Biochemist: The target is ArsD, the arsenical resistance operon transcriptional repressor from Bacillota.

Target sequence: MKKMYIYEGAMCCSTGVCGPSPDEELMRVSTLVDKLKKSGASIERYNLTNNTKEFVENKTVNSLLDEKGEDVLPVVIVDDEVVMTAKYPSNEEFYEMLFLDGDAIEETNNDGGSCCSGSGCCC

Starting antibody Fv: VH: EVQLQESGPGLVQPSQSLSITCTVSGFSLSDFAMHWVRQSPGKGLEWLGVINKLGYKAYNAAFISRLSISKDNSKSQVFFKMNSLQTNDTAIYFCVRERTKKSKDEYWGQGTLVTVSA VL: DVLMTQTPLSLPVSLGDQASISCRSSQTLLFSNGNNYLEWYLQKPGQSPKLLIYKASNRASGVPDRFSGSGSGTDFTLKISRVEAADLGVYYCFQRYGPTYTFGGGTKLEIK

Co-folded model of the target and the binder:
């Protein structure tokens, strides 16, 4: 199974979906990542505010930050390869990067991907 | 009409590299994943690798150190390169179009025989 | 990568017999969505392989109902209830769990 790591900019919480004007792209990404993880995908999200250790420990990400600054974020890594910088993948790009069957995953996810209903909600 | 045609060298000497081109028609490589499979008397069918519609790749672990798959969407071509051939790499090599929810038919090329002999 | 072990390697039968072919994977093919990503292919002499069964138990279009697939997780079976001459050839199981894929070693179905 492919393992994806997303290194992200500073955030108010683990998803960045917070405050009076939530970023629509971060809402999309958080919803999709939750859906994919419930379907068994291996995705980890690290941000500069809450995951400083993970940034320091990844030499590739550290080097990109030193050279290009925070504008290089997000940095998307799949199985130790940088596959995207400076933007979030589209929904299709997530499926293709992970070699996932989008039709099979979508057919079974009836529990909803809402982060803000019930316990365990982000932000 | 969907067509896949492999073009390869036929005969290769041990330790040389193999290059095969799969030329496709009747569909766009931007819409389908393309696989490479070989068939030999000793091992039957072996899956070698895939390049998906966005160009991401996965390889059989036994081949990852010597196999490279690439494509050119504008030329409708998929490229297969394998280094350090040995005699047990003698096989028929196929390109294969993966089926999708919308296009449920899988298409195989006719295959190209590659013989590795000194 | 996932190893696929297929038994038997050769299966001699008489026409009209039932045939049964086993496939075992080194790790589960059952995904969290409830699907088993195992396929069965038939390759007739001089032809490319053709899909018979997908997701362990679903017949592909045009495949007769005398073909049935069963099993889950790591153990899978293809059954042919009444073998016809058109069914002769080599059968392969194939794992599609991903991101890498694997064929079984094949089972030759032949007249005894």
């Amino acid at each position: 199974m492919k393992k994806m790591y997303i290194y992200e900019g500073a955030m108010c919480c683990s998803t960045g979906v917070c405050g009076p004007s939530p970023d629509e792209e971060l809402m999309r990404v958080s919803t999709l990542v939750d859906k994919l993880k419930k379907s068994g995908a291996s995705i980890e999200r690290y941000n500069l505010t809450n995951n400083t250790k993970e940034f320091v420990e990844n030499k590739t990400v550290n080097s990109l930050l030193d050279e290009k600054g925070e504008d290089v974020l997000p940095v998307v890594i799949v199985d130790d390869e940088v596959v995207m910088t400076a933007k979030y993948p589209s929904n299709e790009e997530f499926y293709e990067m992970l070699f996932l069957d989008g039709d099979a995953i979508e057919e079974t996810n009836n529990d909803g991907g809402s982060c803000c209903s019930g316990s365990g909600c982000c932000c | 009409e969907v067509q896949l045609q492999e073009s390869g060298p036929g005969l290769v000497q041990p330790s040389q590299s193999l290059s095969i081109t799969c030329t496709v028609s009747g569909f766009s490589l931007s819409d389908f994943a393309m696989h490479w499979v070989r068939q030999s008397p000793g091992k039957g069918l072996e899956w070698l690798g895939v390049i998906n519609k966005l160009g991401y790749k996965a390889y059989n672990a036994a081949f990852i150190s010597r196999l490279s798959i690439s494509k050119d969407n504008s030329k409708s071509q998929v490229f297969f390169k394998m280094n350090s051939l040995q005699t047990n790499d003698t096989a028929i090599y196929f390109c294969v179009r993966e089926r999708t929810k919308k296009s449920k038919d899988e298409y195989w090329g006719q295959g190209t025989l590659v013989t590795v002999s000194a | 990568d996932v190893l696929m072990t297929q038994t038997p390697l050769s299966l001699p039968v008489s026409l009209g017999d039932q045939a049964s072919i086993s496939c075992r994977s080194s790790q589960t093919l059952l995904f969290s969505n409830g699907n088993n990503y195992l396929e069965w292919y038939l390759q007739k002499p001089g032809q490319s392989p053709k899909l018979l069964i997908y997701k362990a138990s679903n017949r592909a279009s045009g495949v007769p109902d005398r073909f049935s697939g069963s099993g889950s997780g790591t153990d899978f079976t293809l059954k042919i209830s009444r073998v016809e001459a058109a069914d002769l050839g080599v059968y392969y199981c194939f794992q599609r769990y991903g991101p890498t894929y694997t064929f079984g070693g094949g089972t030759k179905l032949e007249i005894k």

Structural biologist: Every structure and binding outcome here is a computed prediction, with no measurement behind it.

Biochemist: Take the heavy (H:) and light (L:) chains, each numbered sequentially. With H:Lys57→Arg, is binding tightened or loosened?

Structural biologist: Neither, by the prediction, so the starting design remains the baseline. This CDR-H2 lysine only grazes target Lys2 and Phe99. Arginine hydrogen-bonds to Lys2 through its backbone, which needs no particular side chain.

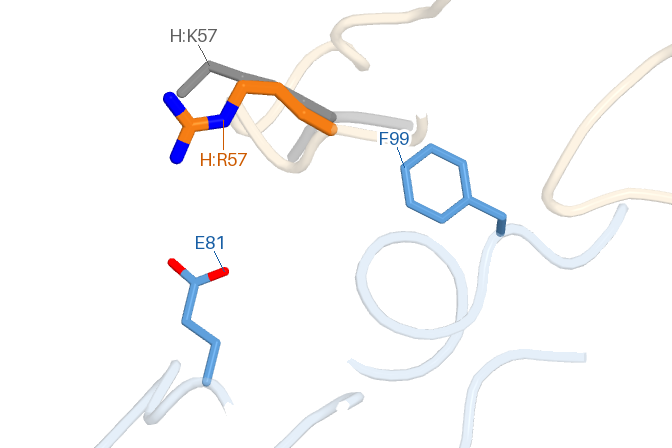
H:Lys57→Arg near target Glu81 and Phe99, with the old side chain gray, the new one orange and target residues blue. In every panel, a dashed line is a polar contact in that particular model; the text goes by what most predictions agree on, which may be fewer bonds.

Biochemist: Might L:Ser32→Leu be expected to bind more poorly?

Structural biologist: No; it is predicted to bind better and becomes the baseline. This CDR-L1 position gives up a hydrogen bond to the backbone of target Ser39 but now rests against both Lys38 and Ser39. Elsewhere, L:Phe31 meets target Leu100, and L:Lys55 forms a salt bridge with target Asp103. The added contacts plausibly outweigh the lost bond.

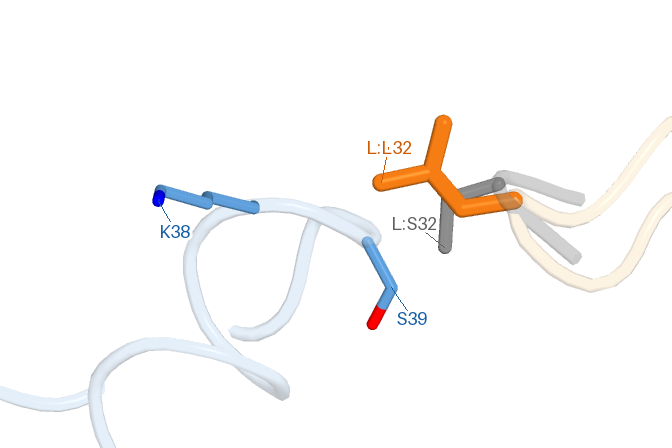
L:Ser32→Leu beside target Lys38 and Ser39, with the old binder overlaid on the new pose.

Biochemist: How would H:Leu54→Arg with L:Pro99→Leu change the interaction?

Structural biologist: The pair is predicted to weaken it greatly and is dropped. Arginine adds salt bridges to target Glu93 and Glu96, but H:Asn52 loses its packing and side-chain hydrogen bond with Glu96. L:Leu99 keeps proline's contacts with target Met1 and Lys2 but misses Phe99. This step alone cannot separate the two changes.

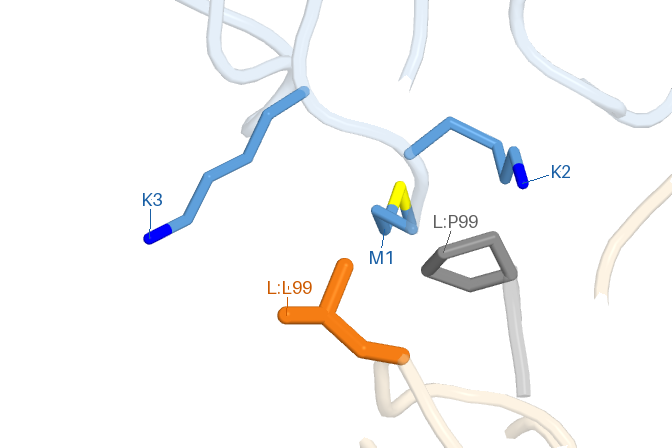
L:Pro99→Leu beside target Met1, Lys2 and Lys3, with the old binder overlaid on the new pose.

Biochemist: Is L:Tyr97→Phe expected to keep, gain or lose binding?

Structural biologist: It is expected to keep it, and the baseline stands. Tyrosine brushes target Ser39 and phenylalanine brushes Met1, so the hydroxyl seems to contribute little at this CDR-L3 position.

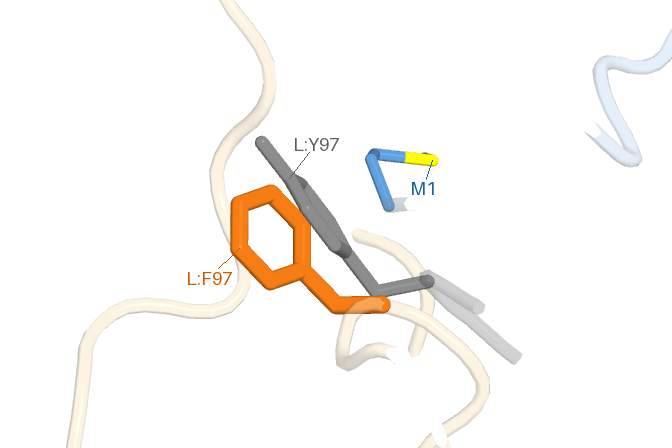
L:Tyr97→Phe near target Met1, with the old binder overlaid on the new pose.

Biochemist: Does H:Tyr56→Arg tighten or loosen binding?

Structural biologist: It loosens it greatly in the model, so tyrosine stays. The CDR-H2 ring lies against target Val83, Glu96, Met97 and Phe99. Arginine gains a salt bridge to target Glu81, but leaves Glu96 and Met97 and brings positive charge close to Lys2. This largely nonpolar patch probably suits a ring better.

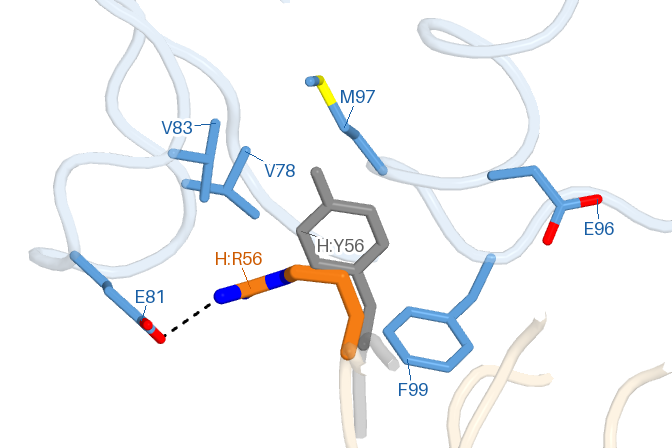
H:Tyr56→Arg among target Val78, Glu81, Val83, Glu96, Met97 and Phe99.

Biochemist: Might H:Asn52→Tyr with H:Tyr56→His bind more poorly?

Structural biologist: Yes, far poorer binding is expected, and neither is kept. The changes remove both the tyrosine at H:56 and the asparagine that hydrogen-bonds to the backbone and side chain of target Glu96. The variant cannot be placed reliably, so its contacts are unknown.

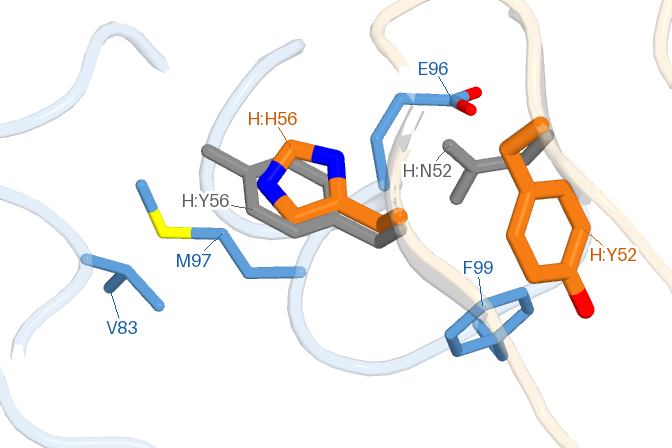
H:Asn52→Tyr and H:Tyr56→His overlaid on the earlier pose, beside target Val83, Glu96, Met97 and Phe99.

Biochemist: How would H:Leu54→Arg alone affect the interaction?

Structural biologist: It would weaken it greatly, by the prediction, so leucine stays. Both side chains lie against target Glu93 and Glu96, and arginine adds salt bridges to these and Glu92. However, H:Asn52 again loses its packing against Glu96. The new charge pairs may not repay that disturbance and the cost of shedding water.

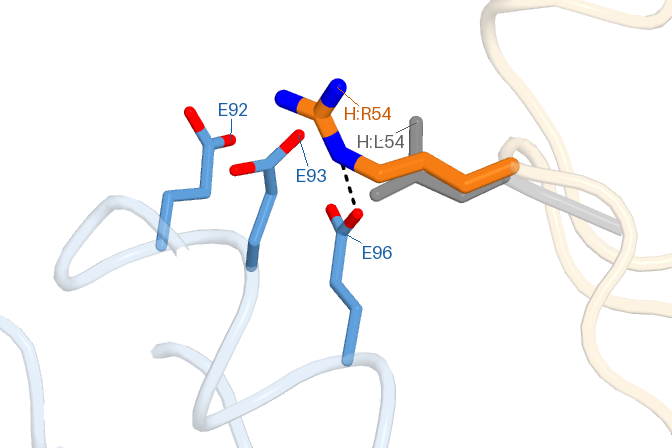
H:Leu54→Arg beside target Glu92, Glu93 and Glu96.

Biochemist: Should H:Asn52→Tyr alone keep, gain or lose binding?

Structural biologist: A large loss is predicted, and the baseline holds. Asparagine nestles against target Glu96 and Phe99, where a bulky ring probably cannot reproduce its hydrogen bonds. That remains an inference, since no dependable pose emerges.

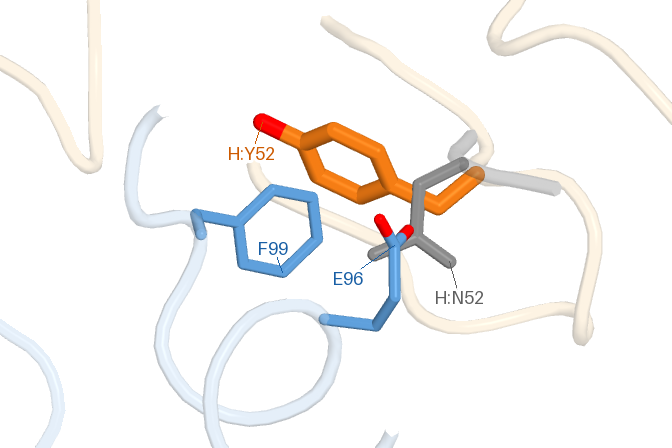
H:Asn52→Tyr overlaid on the earlier pose, beside target Glu96 and Phe99.

Biochemist: With H:Lys53→Gly and L:Tyr37→Asn, is binding tightened or loosened?

Structural biologist: Much loosened, by the look of the prediction, so both are discarded. Glycine gives up lysine's salt bridge to target Glu92 and most of its contact with Glu96. The shorter L:Asn37 scarcely reaches target Asp101, which tyrosine touches and hydrogen-bonds to. Either loss could matter.

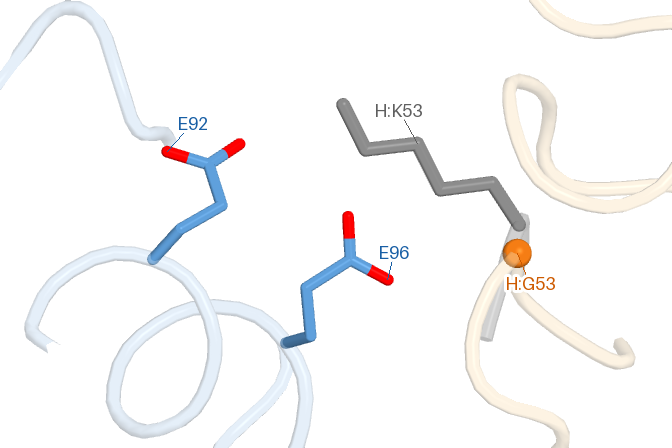
H:Lys53→Gly beside target Glu92 and Glu96.

Biochemist: Might H:Lys101→Arg bind more poorly?

Structural biologist: No; predicted binding is similar, and lysine is retained. In CDR-H3, lysine only skims target Asp103, whereas arginine lies against it and hydrogen-bonds to its backbone. The closer contact brings no evident benefit.

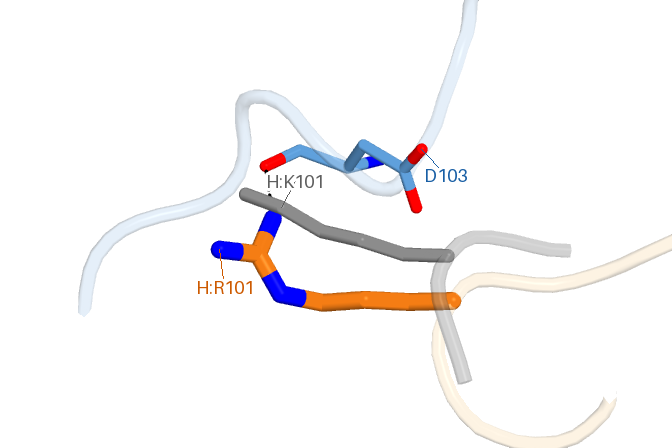
H:Lys101→Arg beside target Asp103.

Biochemist: How would L:Tyr97→Arg change the interaction?

Structural biologist: It is predicted to strengthen it, and it joins the baseline. Both residues merely graze target Ser39, so direct contact does not explain the gain. Elsewhere, L:Asn33 gains contact with target Ala104 and a hydrogen bond to Glu107, L:Phe31 moves from target Leu100 to Ile105, and L:Tyr37 lets go of target Asp101. A loop adjustment or attraction to this acidic target might be responsible.

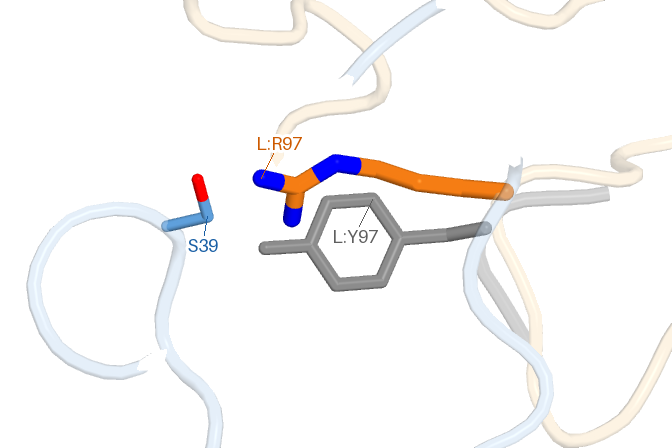
L:Tyr97→Arg near target Ser39.

Biochemist: Is H:Tyr56→Lys with H:Ala58→Glu expected to keep, gain or lose binding?

Structural biologist: A large loss is expected, so neither is carried forward. Both original residues touch target Phe99, and charges probably suit that nonpolar surface poorly. The variant's placement is too uncertain to describe new contacts.

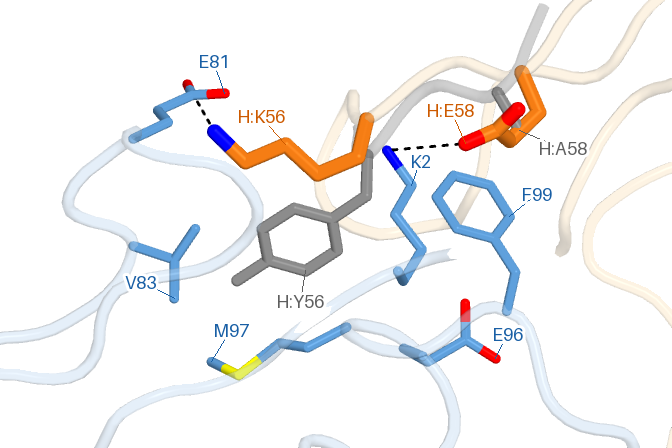
H:Tyr56→Lys and H:Ala58→Glu near target Lys2, Glu81, Val83, Glu96, Met97 and Phe99.

Biochemist: Does H:Tyr56→Trp tighten or loosen binding?

Structural biologist: It loosens it in the model, though less severely than arginine does, and tyrosine stays. Tryptophan touches the same target residues, Val83, Glu96, Met97 and Phe99, while L:Asn33 loses contact with target Glu107. The local contacts do not explain the decline; perhaps the larger ring fits less comfortably.

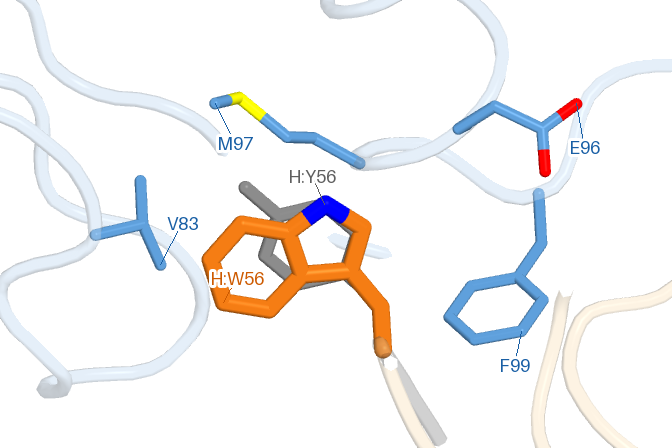
H:Tyr56→Trp among target Val83, Glu96, Met97 and Phe99.

Biochemist: Might L:Phe31→Arg with L:Thr100→Pro bind more poorly?

Structural biologist: No; better binding is predicted, and both enter the baseline. Phenylalanine rests against target Ser39, Ala104 and Ile105, while arginine only brushes Ser39, Leu100 and Ala104. Proline grazes target Met1, where threonine has no steady contact. L:Tyr37 regains target Asp101, and L:Asn33 switches its hydrogen bond from target Glu107 to the Asp103 backbone. Added positive charge or a stiffer loop could help, but this step isolates neither change.

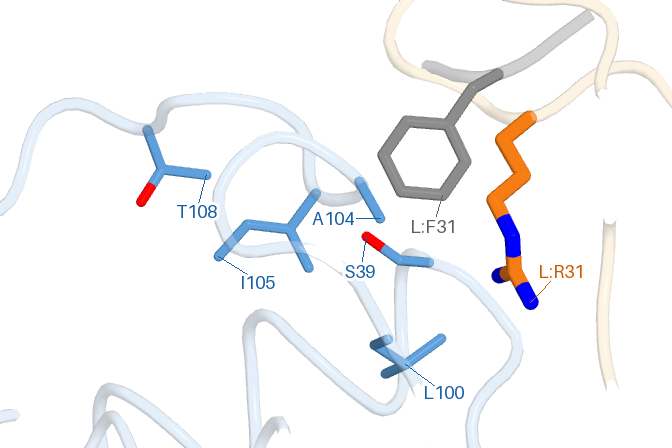
L:Phe31→Arg near target Ser39, Leu100, Ala104, Ile105 and Thr108.

Biochemist: How would L:Asn33→Arg with L:Arg97→Tyr change the interaction?

Structural biologist: Little difference is predicted, so the baseline stands. L:Arg33 keeps the hydrogen bond to the target Asp103 backbone, adds one to the Ile105 backbone, and trades contact with Ala104 for Ile105 and Glu106. The restored tyrosine sits more closely against target Met1, while L:Leu32 loses target Ser39. Gains and losses may cancel.

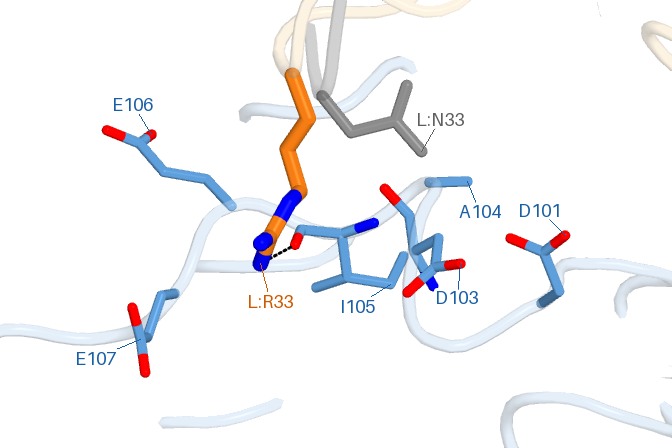
L:Asn33→Arg near target Asp101, Asp103, Ala104, Ile105, Glu106 and Glu107.

Biochemist: Which design is best overall?

Structural biologist: The one carrying L:Phe31→Arg, L:Ser32→Leu, L:Tyr97→Arg and L:Thr100→Pro, which is predicted to bind far better than the start.

Its sequence: VH: EVQLQESGPGLVQPSQSLSITCTVSGFSLSDFAMHWVRQSPGKGLEWLGVINKLGYKAYNAAFISRLSISKDNSKSQVFFKMNSLQTNDTAIYFCVRERTKKSKDEYWGQGTLVTVSA VL: DVLMTQTPLSLPVSLGDQASISCRSSQTLLRLNGNNYLEWYLQKPGQSPKLLIYKASNRASGVPDRFSGSGSGTDFTLKISRVEAADLGVYYCFQRRGPPYTFGGGTKLEIK

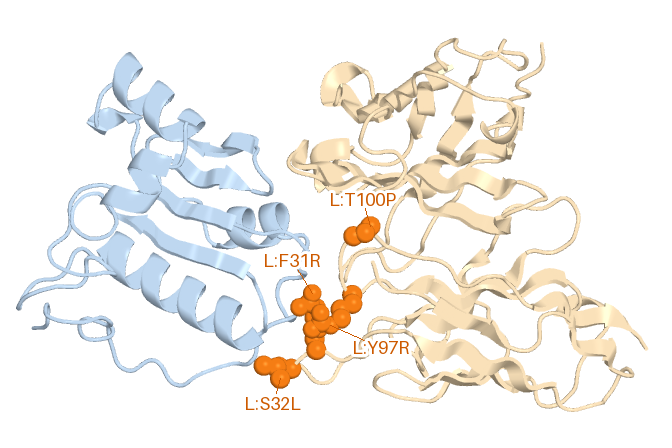
The whole final complex, with the target pale blue, the binder pale orange and side chains that differ from the start as orange spheres.

Biochemist: What does this target want from a binder?

Structural biologist: The predictions favor preserving the CDR-H2 core. That means a compact hydrogen-bonding H:Asn52 at target Glu96, a nonpolar H:Leu54 against target Glu93 and Glu96, and the H:Tyr56 ring on target Val83, Met97 and Phe99. H:Val50 and H:Ala58 add small nonpolar contacts with that phenylalanine. A positive H:Lys53 at target Glu92 and a hydrogen-bonding L:Tyr37 at target Asp101 also look worth keeping, though they are only changed together.

The predicted gains come from the light chain: leucine at L:32 against target Ser39, arginine at L:97, and arginine at L:31 paired with proline at L:100. The predictions disfavor a bulky ring at H:52, arginine at H:54, and a positive charge or larger ring at H:56. Even on this acidic surface, extra salt bridges appear to be a poor trade for close packing in the core.